# Shaping a nanobody against Arabidopsis ATG8h

The target is autophagy-related protein 8h (ATG8h) from Arabidopsis thaliana. Its site spans strands, helices and loops, mixing hydrophobic side chains with mostly positive charges.

Target: MGIVVKSFKDQFSSDERLKESNNIIAKYPDRIPVIIEKYSNADLPDMEKNKYLVPRDMTVGHFIHMLSKRMQLDPSKALFVFVHNTLPQTASRMDSLYNTFKEEDGFLYMCYSTEKTFG

Starting nanobody: EVQLVESGGGLVQPGGSLTLSCAASGFTISSNIMAWYRQAPGKKRELVAGITSGGSTKYMDSVKGRFTISRDNAKNSVYLQMNSLRAEDTAVYYCATDLDIEGDDFREPFMDLWGQGTLVTVSS

The two are predicted to dock like this:
Amino acid sequence: MGIVVKSFKDQFSSDERLKESNNIIAKYPDRIPVIIEKYSNADLPDMEKNKYLVPRDMTVGHFIHMLSKRMQLDPSKALFVFVHNTLPQTASRMDSLYNTFKEEDGFLYMCYSTEKTFG
Amino acid sequence: EVQLVESGGGLVQPGGSLTLSCAASGFTISSNIMAWYRQAPGKKRELVAGITSGGSTKYMDSVKGRFTISRDNAKNSVYLQMNSLRAEDTAVYYCATDLDIEGDDFREPFMDLWGQGTLVTVSS
Repeated sequence: MGIVVKSFKDQFSSDERLKESNNIIAKYPDRIPVIIEKYSNADLPDMEKNKYLVPRDMTVGHFIHMLSKRMQLDPSKALFVFVHNTLPQTASRMDSLYNTFKEEDGFLYMCYSTEKTFG
Repeated sequence: EVQLVESGGGLVQPGGSLTLSCAASGFTISSNIMAWYRQAPGKKRELVAGITSGGSTKYMDSVKGRFTISRDNAKNSVYLQMNSLRAEDTAVYYCATDLDIEGDDFREPFMDLWGQGTLVTVSS
């Protein structure tokens, strides 16, 4: 028997999420609120948490490295992180992604997978 | 660019004292847990001391009473005061933090950002 983990959007209403993102930005202006979730059936560990307050100046590559460590992945195992069905460049800053792709609720949504292509 | 930079390592005689510093840049540390880890040659990296955003501290048993972790949020820095040093304290010391603002878990997989390390050698 497995326990289905509800997505962040399934757990909270859009009003609740917007209120939360506004509070985060007001309290922690050097951070961006990121939701990271496993792509459907990816053969990767579930993470204990999916909400991160990521420094604006952090690169995507640094963030991916952090996630790999948290999942205790073998160094040879590939980890791909997507925003709106695209692979961001690893040299991109997290705040650039946030400004481009944040949703109306104020969160940046990303997913992780073992595959380079989304879908 | 986000980073942690350690300094203050060096050669010290047994019984001596040393202060390690860790300066953060690219983000503010005031809401983060901060930790010092160490790794001796051929050994696993181990937690030495941790400090929460609220100032609560944790120490490994072998350093309790000899080492003190502290933070200075105004300087965006964390310190490790090491007293009564012993040969077994010889190691590379690393500063680390969890990106999670509300974190309270010092275990190594939760440390998202690491410094380059500073070498402490305790030898006569």

Numbering is sequential along each chain and follows no antibody scheme. All structures and binding outcomes here are computed, not measured. Each step edits the incumbent, the best design so far.

## The CDR1 and CDR3 loops

Step 1. Does proline in place of Ile101, in CDR3, give the binder better affinity?

Prediction: Yes, better affinity, and the edit is kept. Proline retains isoleucine's packing against target Tyr28 and Leu53. Its ring may usefully stiffen the loop.

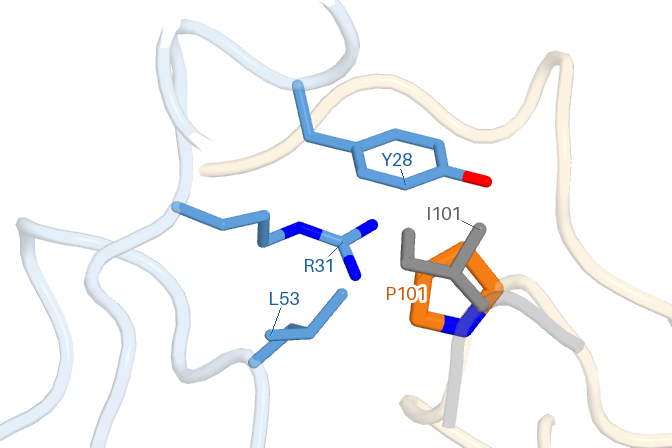
Proline (orange) in place of Ile101 (gray), with target Tyr28, Arg31 and Leu53 (blue). Throughout, dashed lines are the polar contacts of just the one model drawn; the text goes by what most predictions agree on, which may be fewer bonds.

Step 2. Is the binder improved by arginine in place of Thr28, in CDR1?

Prediction: It appears not; little changes, and threonine stays. Arginine trades threonine's side-chain hydrogen bond to target Asp30 for packing, without forming a salt bridge.

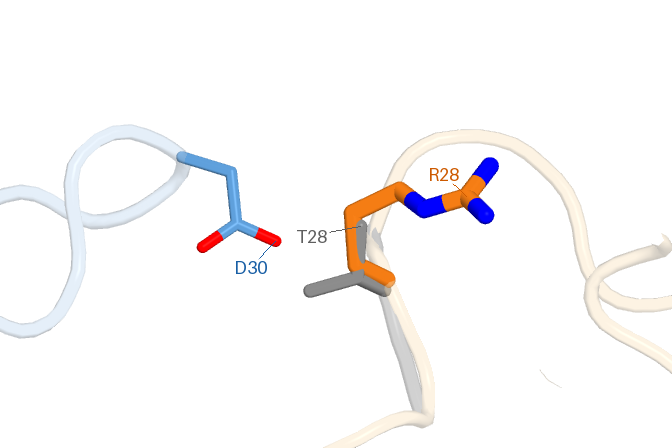
Arginine in place of Thr28, with target Asp30.

Step 3. Does isoleucine in place of Leu99, in CDR3, impair binding?

Prediction: No, it improves binding and joins the incumbent. Both residues touch target Pro55 and make a backbone hydrogen bond to Arg31. Isoleucine also reaches target Met58 and Met66, suggesting that its branching fits this hydrophobic patch better.

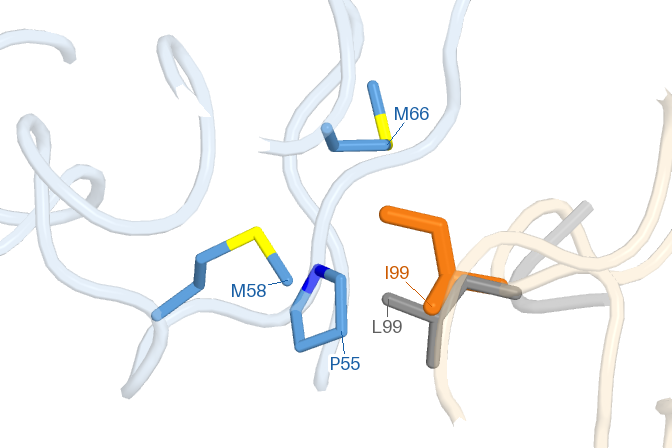
Isoleucine in place of Leu99, with target Pro55, Met58 and Met66.

Step 4. What would you anticipate from aspartate in place of Phe110, in CDR3?

Prediction: Essentially no change, so the incumbent stands. Phenylalanine only grazes target Arg70, whereas aspartate makes a salt bridge and backbone hydrogen bond with it. Contacts lost elsewhere may offset these.

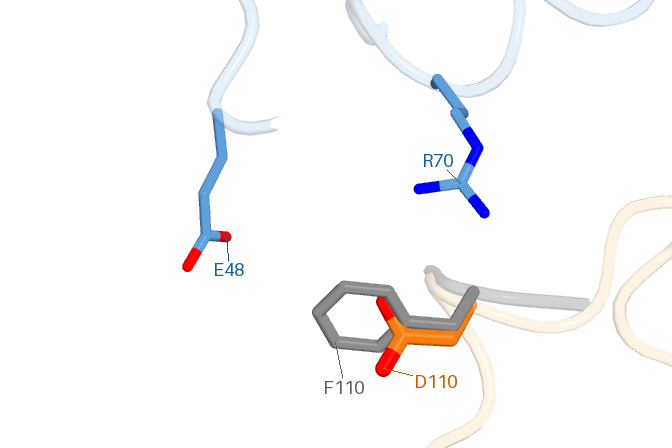
Aspartate in place of Phe110, with target Glu48 and Arg70.

Step 5. Does serine in place of Thr28 make the association less stable?

Prediction: No, stability is about the same, and threonine remains. Backbone hydrogen bonds to target Asp30 and Arg31 survive, while the lost side-chain bond to Asp30 seems dispensable.

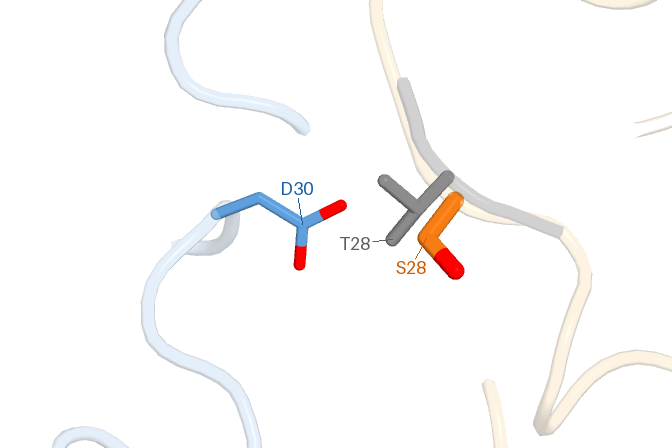
Serine in place of Thr28, with target Asp30.

## Along CDR3

Step 6. Does tryptophan in place of Pro101 give better affinity than the incumbent has?

Prediction: No, far poorer affinity. Proline nestles against target Tyr28, Arg31 and Leu53, but with tryptophan no reliable complex emerges. Excess bulk or lost rigidity could be responsible.

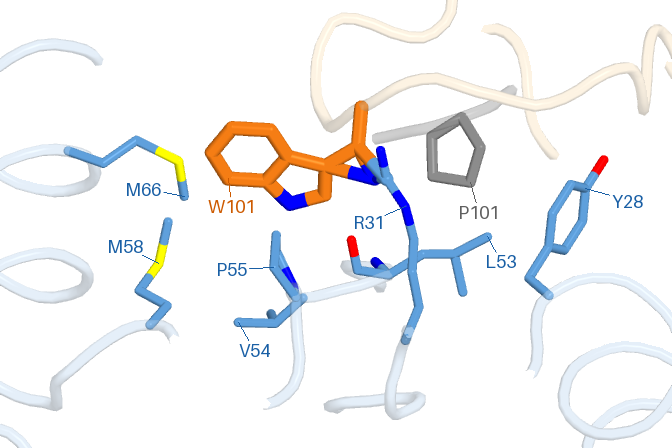
Tryptophan in place of Pro101, with target residues including Tyr28, Arg31 and Leu53.

Step 7. Is the binder improved by glycine in place of Phe110?

Prediction: It appears not; binding worsens slightly. A backbone hydrogen bond replaces the glancing contact with target Arg70, which does not explain the decline.

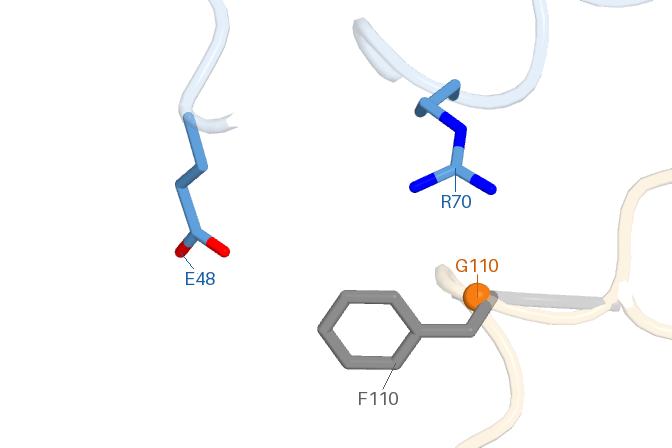
Glycine in place of Phe110, with target Glu48 and Arg70.

Step 8. Do aspartates in place of both Glu102 and Phe110 impair binding?

Prediction: No; binding is left intact, though neither edit is kept. Binder position 102 exchanges packing on target Leu53 for a salt bridge to Lys27 and a hydrogen bond to Tyr28. Binder Asp110 bonds to target Arg70 through its backbone but lies near the similarly charged Glu48, and binder Asp98 switches its salt bridge from Arg70 to Lys49. Gains and losses may cancel.

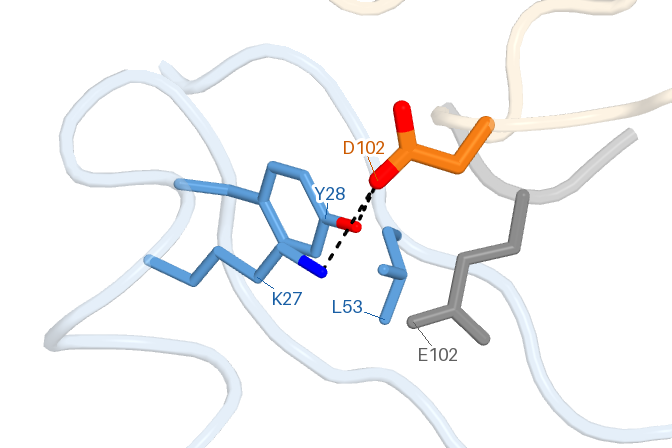
Aspartate in place of Glu102, with target Lys27, Tyr28 and Leu53.

Step 9. If you try tyrosine in place of Asp112, what do you anticipate?

Prediction: A large decline. Aspartate rests against target Met66 and pairs with Arg70, while the tyrosine variant cannot be placed with confidence. A compact negative side chain probably matters here.

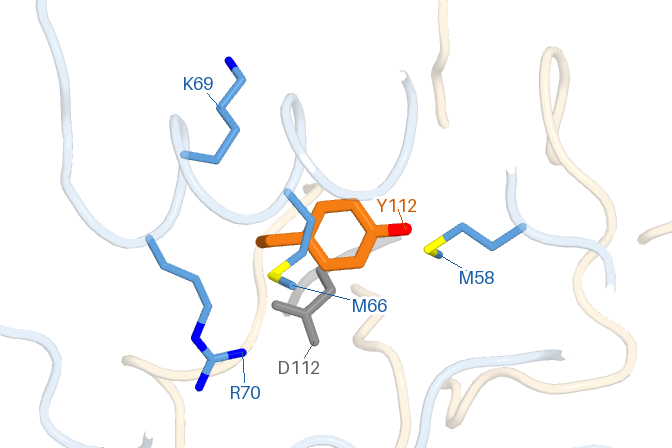
Tyrosine in place of Asp112, with target Met58, Met66, Lys69 and Arg70.

## Both loops, across the target's helices and strands

Step 10. Do alanine in place of Ile33, in CDR1, and aspartate in place of Phe110 destabilize the association?

Prediction: No, it becomes slightly more stable, and both edits carry forward. Binder Asp110 forms its salt bridge and backbone bond to target Arg70, while neither residue at position 33 steadily touches the target. Since aspartate alone is neutral, alanine may help indirectly.

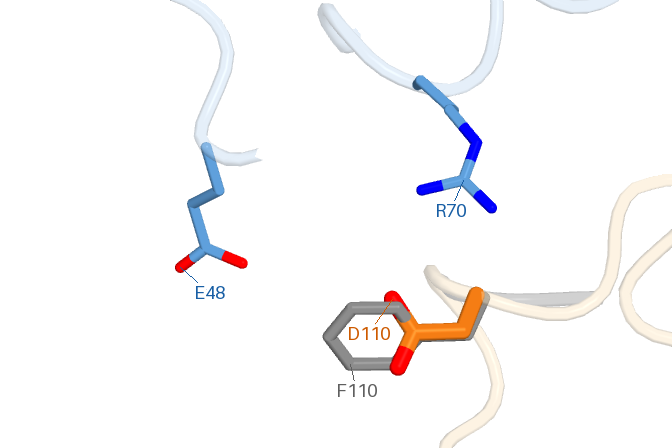
Aspartate in place of Phe110, with target Glu48 and Arg70.

Step 11. Does isoleucine in place of Pro101 give better affinity than the incumbent has?

Prediction: No, much poorer affinity. Proline's fit against target Tyr28, Arg31 and Leu53 gives way to an uncertain binding arrangement. The starting design accommodates isoleucine, so the intervening edits may have increased the loop's dependence on proline.

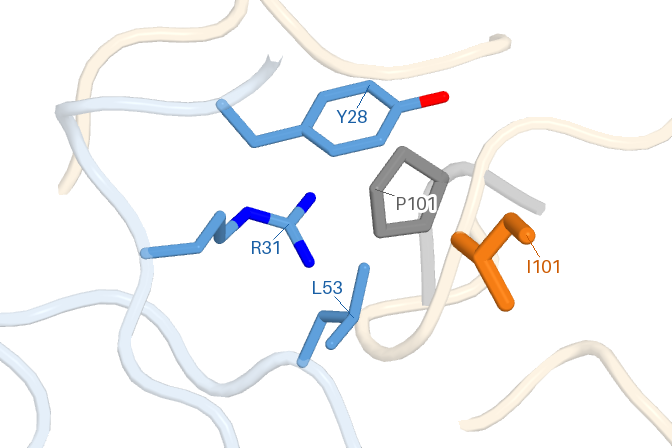
Isoleucine in place of Pro101, with target Tyr28, Arg31 and Leu53.

Step 12. Is the binder improved by leucine in place of Ile99 together with glycine in place of Pro101?

Prediction: It appears not; binding worsens sharply. Leucine loses target Arg31 and Met58 while gaining Tyr52 and Leu53. Glycine replaces proline's packing with a backbone bond to target Tyr28, and binder Asp98 loses its salt bridges. The loop seems to rearrange, but neither edit can be blamed alone.

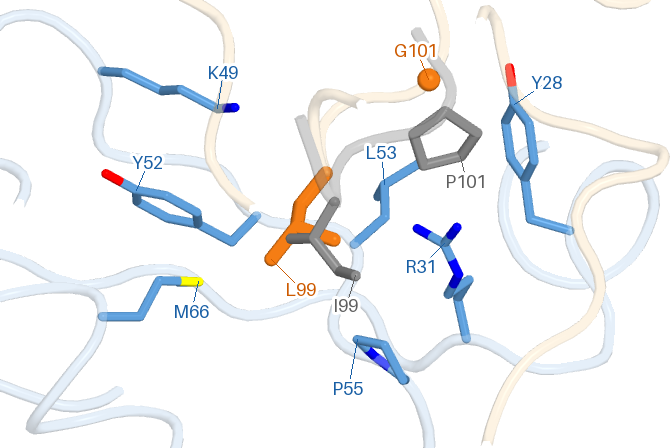
Leucine in place of Ile99 and glycine in place of Pro101, with target residues including Tyr28, Arg31, Tyr52 and Leu53.

Step 13. Does glycine in place of Asp110 impair binding?

Prediction: No; binding is about unchanged, and aspartate stays. Glycine gives up the salt bridge and backbone bond to target Arg70, suggesting that they contribute little.

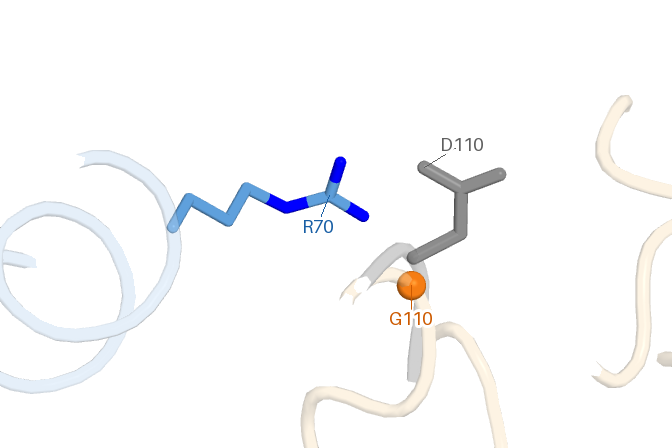
Glycine in place of Asp110, with target Arg70.

Step 14. What would you anticipate from isoleucine in place of Thr28?

Prediction: Probably a decline, so the incumbent holds. Backbone bonds persist, but packing replaces the side-chain hydrogen bond to target Asp30. Serine and arginine lose that bond harmlessly, so the likelier cost is a wholly nonpolar side chain against a charge.

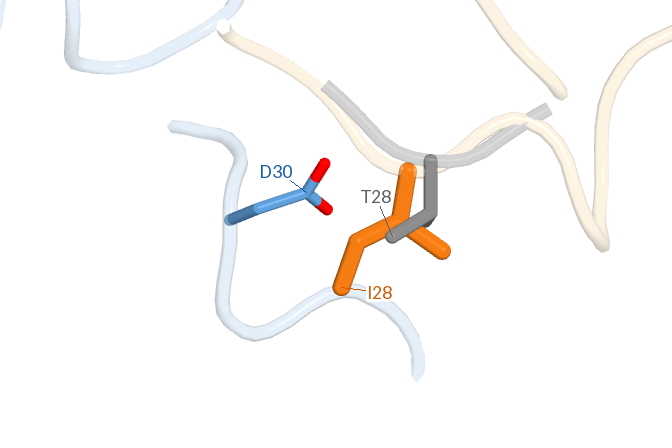
Isoleucine in place of Thr28, with target Asp30.

Step 15. Does glutamine in place of Asp100, in CDR3, make the association less stable?

Prediction: No, it becomes slightly more stable, and the edit is kept. Glutamine gives up a salt bridge to target Lys49, but gains packing on Tyr52 and a hydrogen bond to the Leu53 backbone. Its longer reach and donor amide may suit this strand.

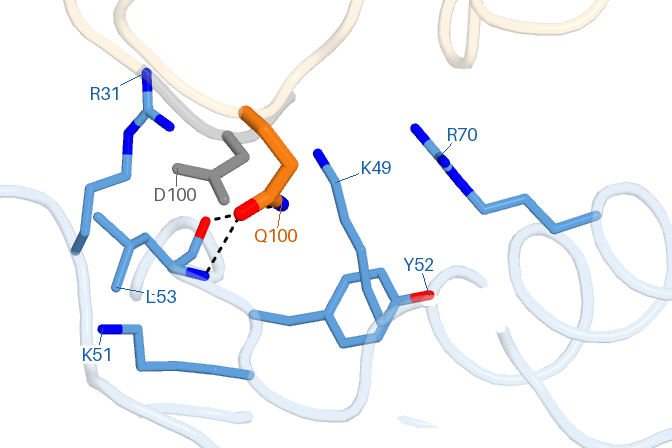
Glutamine in place of Asp100, with target residues including Lys49, Tyr52 and Leu53.

## The whole interface

The best design carries Ala33, Ile99, Gln100, Pro101 and Asp110. It is predicted to bind far better than the start, with moderate confidence in its modelled interface.

Final nanobody: EVQLVESGGGLVQPGGSLTLSCAASGFTISSNAMAWYRQAPGKKRELVAGITSGGSTKYMDSVKGRFTISRDNAKNSVYLQMNSLRAEDTAVYYCATDIQPEGDDFREPDMDLWGQGTLVTVSS

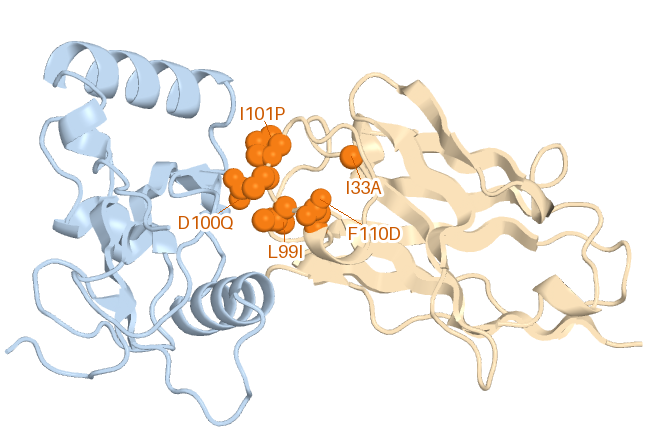
The final complex, with the target pale blue, the binder pale orange and changed side chains as orange spheres.

The predictions favor an interface carried mainly by CDR3. That means proline at 101 against target Tyr28 and Leu53, hydrophobic isoleucine at 99 by target Pro55 and, more modestly, an amide at 100 reaching the Leu53 backbone. A small acid at 112 pairs with target Arg70, as does binder Asp98, which no step edits. Binder position 28 accepts varied polar side chains, and 110 is fairly tolerant.

The predictions argue against replacing binder Pro101, putting a bulky aromatic at 112 and, less certainly, setting a nonpolar side chain against target Asp30.